Scientist: The target is acylphosphatase from Alphaproteobacteria: MSVRVIVRGHVQGVGFRAWTAATARSYQLSGWVRNRSDGTVEAIFHGDKDDVSAMLEACEDGPLAARVQAIDTETIDSGQIEPGFRQKPTLMTA

The starting nanobody is: DVQLQASGGGSVQAGGSLRLSCVASQNTSNFLMMGWYRQVPGSQRERVALIFADDLIYAGSVEGRFTISRDNAKNSIYLQMNNLKPEDSAVYYCRALYGAFYWGQGTQVTVSS

Predicted structure:
Amino acid sequence: MSVRVIVRGHVQGVGFRAWTAATARSYQLSGWVRNRSDGTVEAIFHGDKDDVSAMLEACEDGPLAARVQAIDTETIDSGQIEPGFRQKPTLMTA
Amino acid sequence: DVQLQASGGGSVQAGGSLRLSCVASQNTSNFLMMGWYRQVPGSQRERVALIFADDLIYAGSVEGRFTISRDNAKNSIYLQMNNLKPEDSAVYYCRALYGAFYWGQGTQVTVSS
Repeated sequence: MSVRVIVRGHVQGVGFRAWTAATARSYQLSGWVRNRSDGTVEAIFHGDKDDVSAMLEACEDGPLAARVQAIDTETIDSGQIEPGFRQKPTLMTA
Repeated sequence: DVQLQASGGGSVQAGGSLRLSCVASQNTSNFLMMGWYRQVPGSQRERVALIFADDLIYAGSVEGRFTISRDNAKNSIYLQMNNLKPEDSAVYYCRALYGAFYWGQGTQVTVSS
């Protein structure tokens, strides 16, 4: 199961990426997380359906300082997703 | 926004059956996740059964006894609960993910020994 997410709200500058990486690794998920210059957090989660669904539920709260307002999701093909979970540089958007 | 309305709770003796229904205000074919959660007073809400995309996921304590289903023509999901036990007593909530997480109001299930 592979899902791309865009998390919206007060989600940057609150430890969201570090929290995401730690939580995804605890579920043995592969993928990545990054900030976007539009103020959102983007992630890819790949792994067992039970673990991906648990990760999506965890994103409703996020780290303590976050205020999550929306979670846009898209199922994607697993493609060439490398093992492990990493943080990526901020994506500059238009 | 998505509005969810749960119904079908009630009282039943152990070994009995109930069927819960949840009607959504939007087309349920678009939801990535829909499912049932339950809460006993003083505890956190726990997952009971989930439709995740096309897959079904059950809590171990209900597997084989409960069946989740979806009828997109009626924008509804159901939870068929068979062989009910006193530990199944809780407030049951339906929940969906479509752009955000949404909760329905709870419906009480009470199973007496």

Colleague: Every structure here is a prediction, and so is every verdict on whether a mutation helps, harms or leaves binding alone.

Scientist: Numbering straight along each chain, what does F101N do? The binder's F101, in CDR3, rests against the target's L56, E57, E60 and I71.

Colleague: It is predicted to destabilize the complex severely, and no reliable binding pose emerges. Small, polar asparagine probably cannot replace a ring covering the target's leucine and isoleucine.

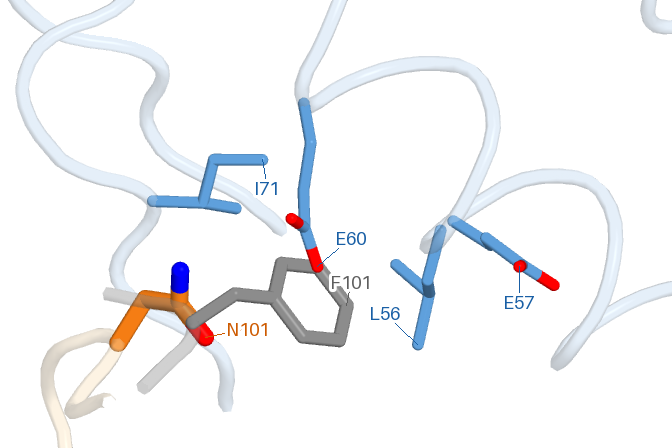
F101N is shown near the target's L56, E57, E60 and I71, with the old side chain gray, the new one orange and target residues blue. Throughout, dashed lines are the polar contacts of just the one model drawn; the text follows the consensus of the predictions, so the two can differ.

Scientist: What about T28I? This CDR1 threonine has no consistent contact with the target.

Colleague: It scores above the starting design and becomes the best design so far. The isoleucine makes no consistent contact either, so the interface doesn't explain the gain.

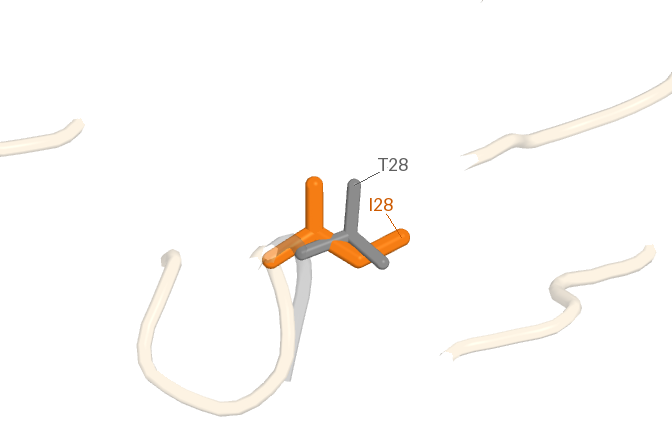
T28I is shown with no target residue close enough to draw.

Scientist: Keeping T28I, how does G99W fare? G99, in CDR3, forms a backbone-to-backbone hydrogen bond with the target's I71.

Colleague: The design is less likely to bind, by the model, and is set aside. The hydrogen bond survives and tryptophan adds contact with the target's D72. Perhaps the loop needs glycine's freedom to bend more than it needs extra surface.

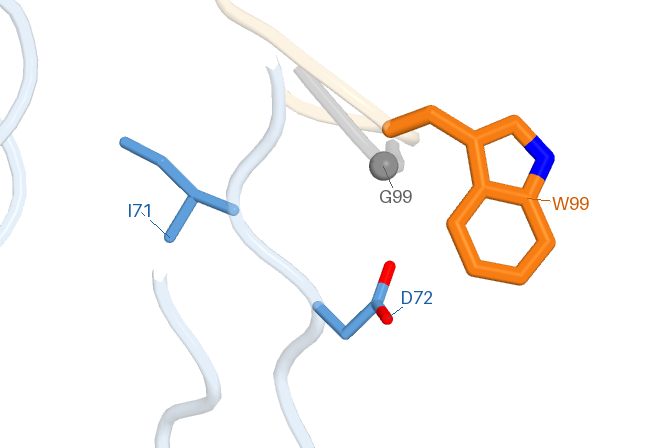
G99W is shown beside the target's I71 and D72.

Scientist: And R95T+F101V, both in CDR3? R95 forms salt bridges with the target's E57 and E60, while F101 covers the patch around its L56 and I71.

Colleague: The pair is computed to be highly unfavorable, with no dependable placement on the target. A positive charge and an aromatic ring disappear together, so I can't divide the blame.

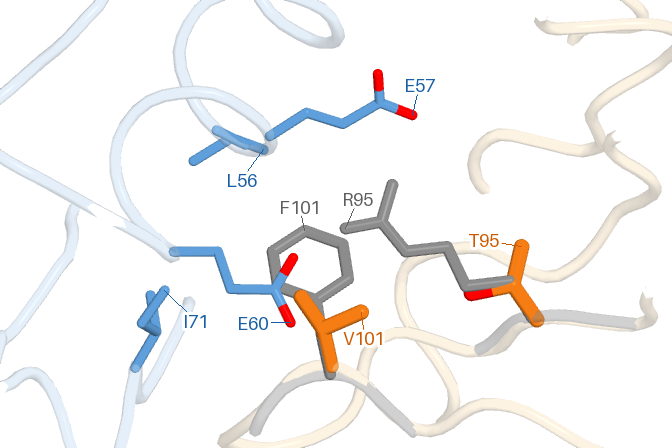
R95T+F101V is overlaid on the earlier pose, with the target's L56, E57, E60 and I71.

Scientist: In CDR2, A53 only grazes the target's M1. What happens with A53I?

Colleague: It scores far below the best design so far. Isoleucine does lie against the target's M1 and T75, so contacts alone don't account for this. Its branching close to the backbone may sit badly in this loop.

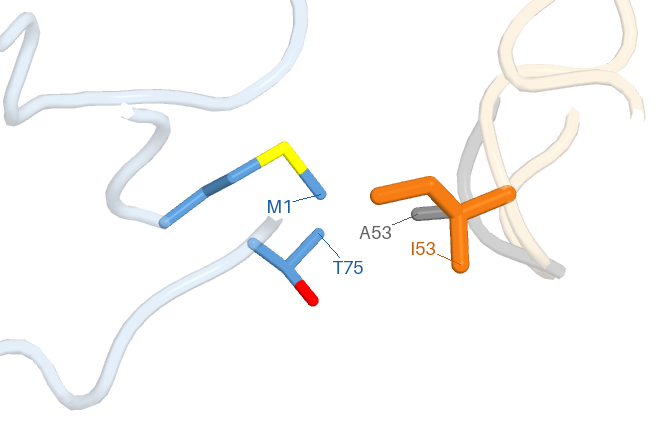
A53I is shown with the target's M1 and T75.

Scientist: What of L97F? That CDR3 leucine lightly brushes the target's L56, I71 and T73.

Colleague: It is expected to reduce affinity. The new ring settles against the target's I71 and T73, but the binder's F101 loses its contact with I71. The larger residue may be crowding a more useful neighbor.

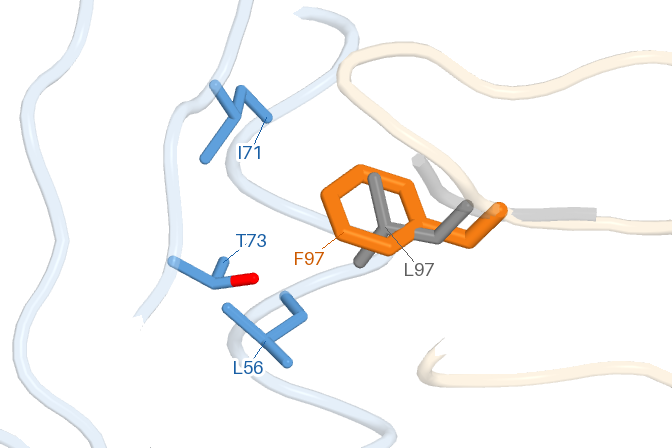
L97F is shown with the target's L56, I71 and T73.

Scientist: What does F101N do with T28I present? The phenylalanine it replaces again lies on the target's L56, E57, E60 and I71.

Colleague: Binding is much less likely, by the model, and again there is no trustworthy pose. Whatever T28I contributes, it apparently can't make up for losing the ring.

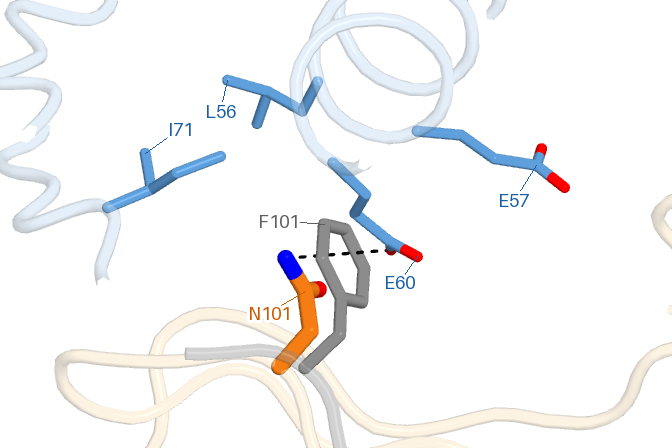
F101N is shown beside the target's L56, E57, E60 and I71.

Scientist: How about L32F+A53K? L32, in CDR1, touches the target's T73, and A53 just reaches its M1.

Colleague: Together they are predicted to stabilize the complex, so both join T28I in the best design so far. F32 spreads over the target's V3, L56, T73, E74 and T75, and K53 lies against T75. Elsewhere, the binder's R95 gains packing against the target's E57, and its W103 gains a hydrogen bond to E60. A broad ring plausibly suits that mostly strand-built surface, and lysine is more flexible than the isoleucine tried at 53, but neither mutation can take the credit alone.

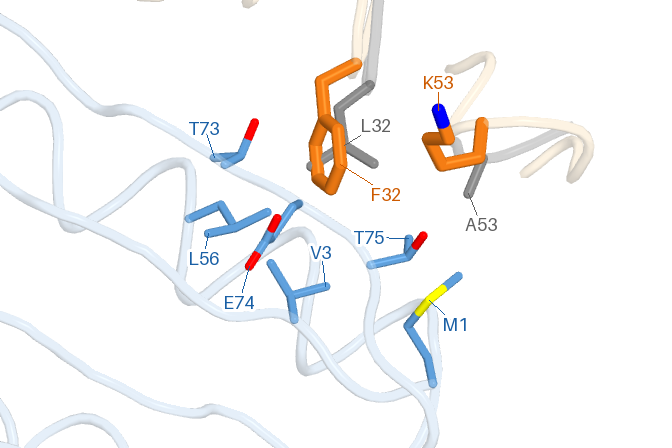
L32F+A53K is shown with the target's M1, V3, L56, T73, E74 and T75.

Scientist: From there, what about F52I+I57T in CDR2? F52 nestles among the target's M1, K49, V52, S53 and L56, and I57 leans on its K49 and D50.

Colleague: The combination is computed to be unfavorable. I52 keeps only the target's M1, while T57 trades its packing for a hydrogen bond to D50. The binder's M33 also loses the target's L56, and the recent gains at R95 and W103 vanish. Reduced nonpolar coverage of the helix is a likely cause, though either mutation could be responsible.

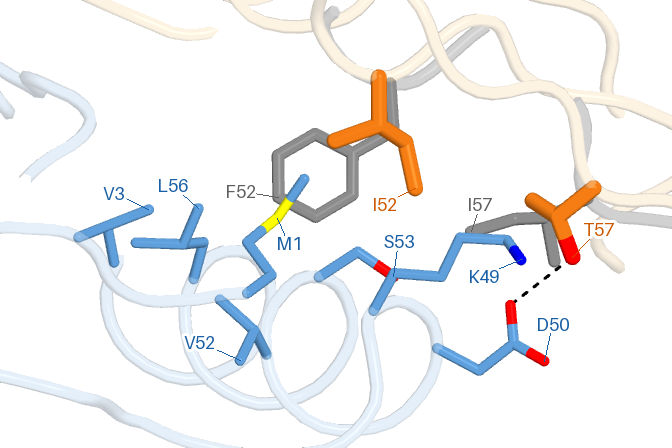
F52I+I57T is shown with the target's M1, V3, K49, D50, V52, S53 and L56.

Scientist: And F52Y, which adds a hydroxyl to the ring sitting among those same target residues?

Colleague: A large drop in affinity is expected. Tyrosine touches the target's M1 and hydrogen-bonds to S53, but gives up K49, V52 and L56. The binder's own L56 gains a backbone hydrogen bond to the target's K49, while F32 and M33 both lose contacts. Accommodating the hydroxyl seems to shift the ring and disturb its surroundings.

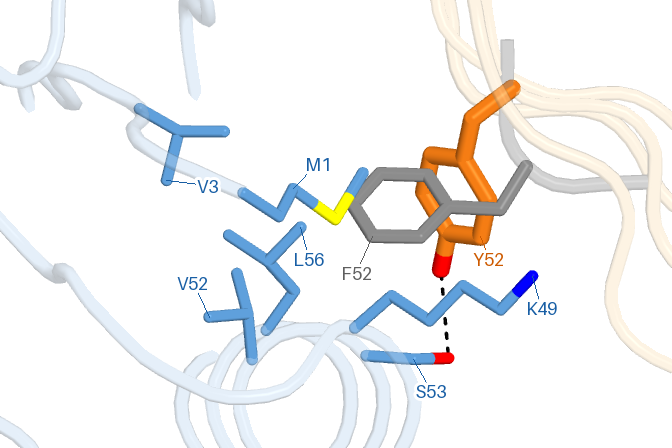
F52Y is shown with the target's M1, V3, K49, V52, S53 and L56.

Scientist: What comes of L56I+F101P? The binder's L56, in CDR2, skims the target's K49, and F101 sits on the target's L56, E57, E60 and I71.

Colleague: This design scores far below the best design so far and has no convincing pose. Proline removes the aromatic ring and constrains the backbone. Given the F101N results I suspect it most, although L56I isn't tested separately.

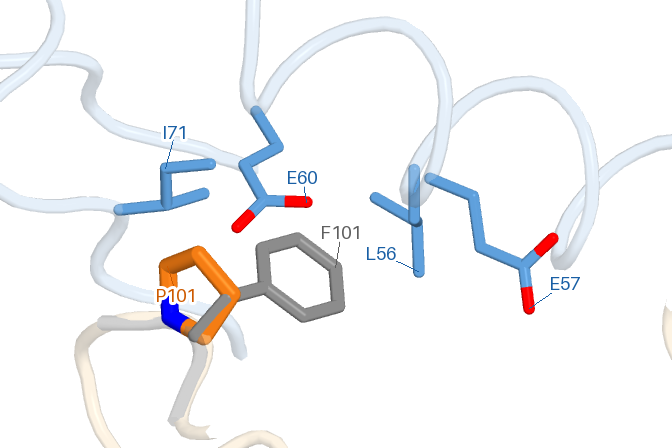
F101P is overlaid on the earlier pose, with the target's L56, E57, E60 and I71.

Scientist: D55, in CDR2, lies against the target's K49 and forms a salt bridge with it. How does D55E compare?

Colleague: Predicted binding is essentially unchanged, and D55 stays. Glutamate preserves both interactions. The binder's L56 gains a backbone hydrogen bond to K49, while R95's packing against the target's E57 and W103's bond to E60 are lost. The flexible lysine can probably meet an acid of either length.

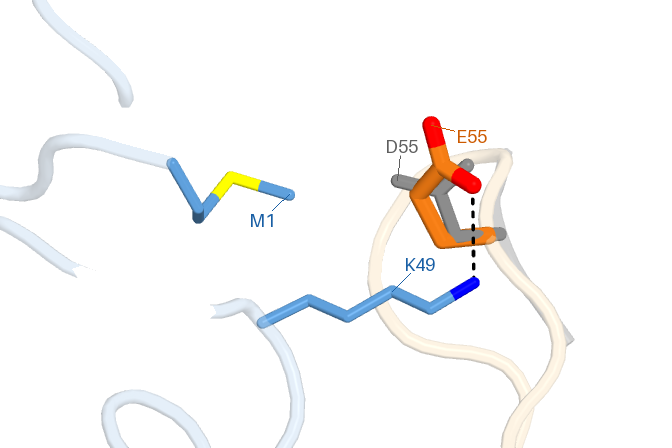
D55E is shown with the target's M1 and K49.

Scientist: And R95E? The arginine rests against the target's E57 and pairs its charge with both E57 and E60.

Colleague: It is predicted to destabilize the complex greatly, leaving no credible pose. Putting a negative charge opposite those glutamates presumably turns attraction into repulsion.

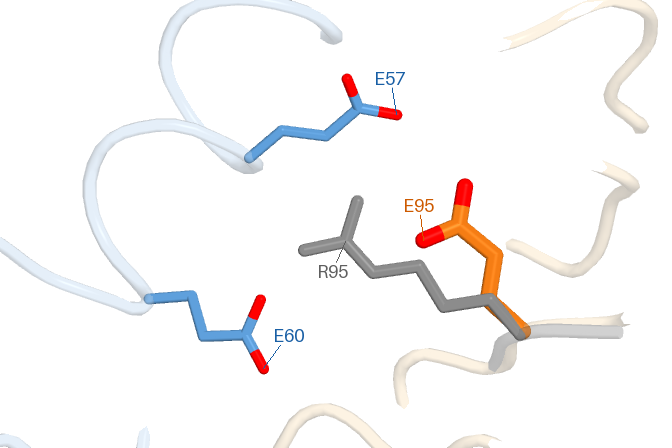
R95E is overlaid on the earlier pose, with the target's E57 and E60.

Scientist: What about F32H+F101Y? F32 covers the target's V3, L56, T73, E74 and T75, and F101 its L56, E57, E60 and I71.

Colleague: The model finds this design far less likely to bind and can't place it with confidence. Both replacements are aromatic but more polar, which may be costly beside the target's L56. Their separate effects are unknown.

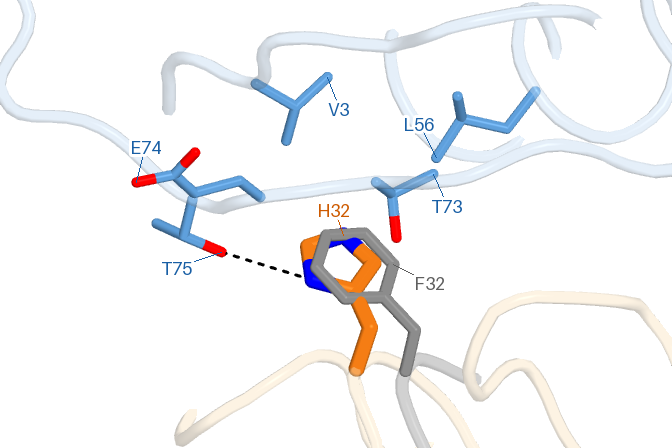
F32H is shown with the target's V3, L56, T73, E74 and T75.

Scientist: How does R95K fare, replacing the arginine that bridges to the target's E57 and E60?

Colleague: It is expected to enhance affinity and is carried into the best design so far. Lysine keeps only the salt bridge to E60, and the binder's M33 loses touch with the target's S53. The contacts don't explain the improvement. Retaining the positive charge in a slimmer side chain may simply fit better.

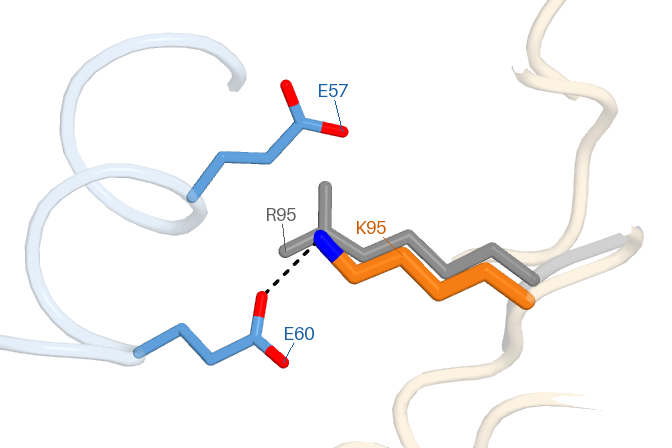
R95K is shown with the target's E57 and E60.

Scientist: M33, in CDR1, now lies against the target's L56 and E57. What does M33Y do?

Colleague: It is computed to be strongly unfavorable, with no reliable pose. Methionine can bend to fit against the helix, whereas a rigid tyrosine may have no room there.

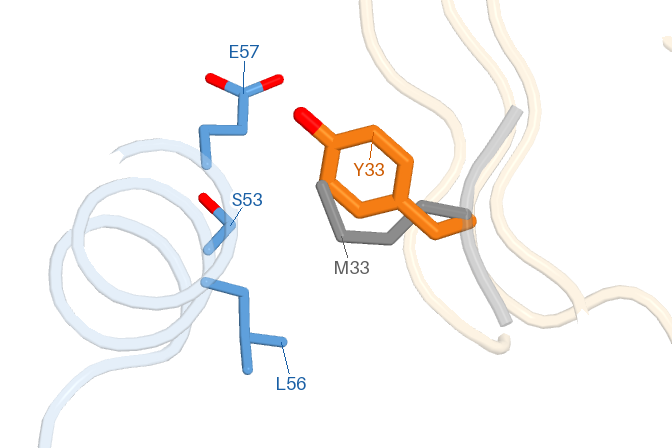
M33Y is overlaid on the earlier pose, with the target's S53, L56 and E57.

Scientist: And L50H? The binder's L50, in CDR2, makes only glancing contact with the target's S53.

Colleague: That design scores below the best design so far. Histidine hydrogen-bonds to the target's S53, and the binder's R47 gains packing against E57. Meanwhile the binder's M33 shifts from the target's L56 and E57 to S53. The new bond may not repay that rearrangement.

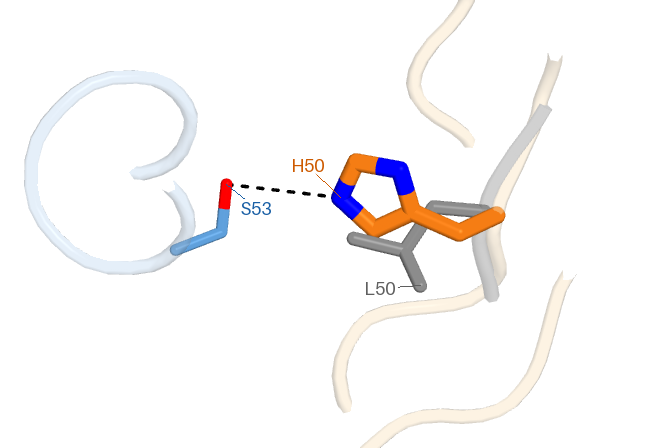
L50H is shown with the target's S53.

Scientist: What happens with G99F, at the glycine whose backbone bonds to the target's I71?

Colleague: Affinity is expected to fall. The backbone bond remains, but the ring adds no steady contact. As with tryptophan, a bulky side chain may hinder the loop's preferred shape.

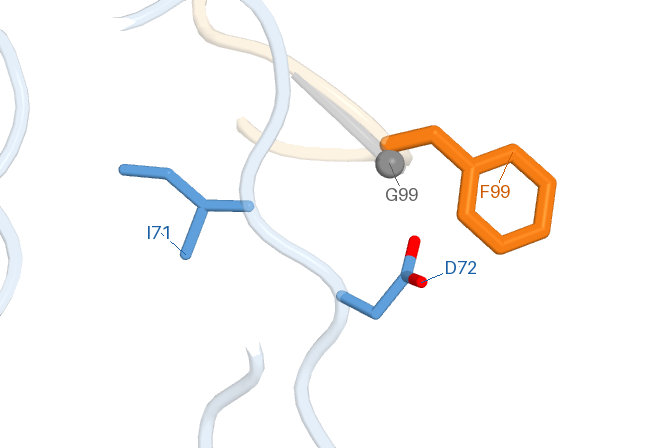
G99F is shown with the target's I71 and D72.

Scientist: Which design comes out best overall?

Colleague: The one carrying T28I+L32F+A53K+R95K. It scores far above the start, and its interface is predicted with confidence: DVQLQASGGGSVQAGGSLRLSCVASQNISNFFMMGWYRQVPGSQRERVALIFKDDLIYAGSVEGRFTISRDNAKNSIYLQMNNLKPEDSAVYYCKALYGAFYWGQGTQVTVSS

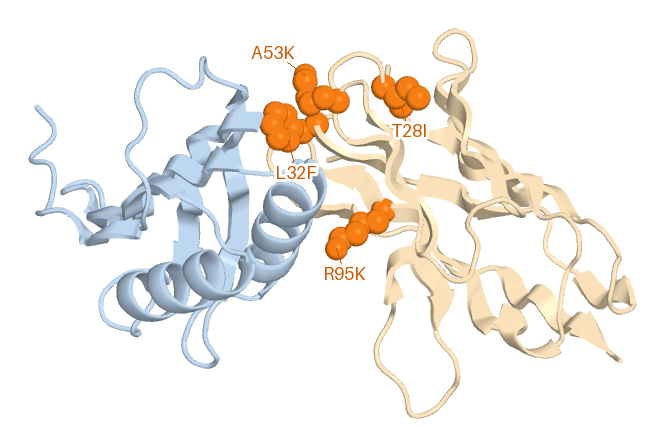
The final complex is shown with the target pale blue, the binder pale orange and side chains that differ from the start as orange spheres.

Scientist: So what does this target want from a binder?

Colleague: The predictions favor nonpolar side chains around the target's helical L56 and the neighboring strands: phenylalanine at binder positions 32, 52 and 101, with flexible methionine at 33. They also favor matched charges. Binder position 95 should be positive, preferably lysine, to meet the target's E60, and an acid at 55 pairs with its K49.

The binder's framework contributes through Y37 and R47 at the target's E57, and W103 at E60. Glycine is preferred at 99, where the backbone bonds to the target's I71. The binder's I28 is favored for unclear reasons, and K53 is supported only alongside F32.

The predictions argue against polar or smaller replacements for the phenylalanines, an acid at 95, isoleucine at 53, and added rings at 33, 50, 97 or 99. An extra contact or hydrogen bond is no guarantee of better predicted binding, especially when it displaces packing already in place.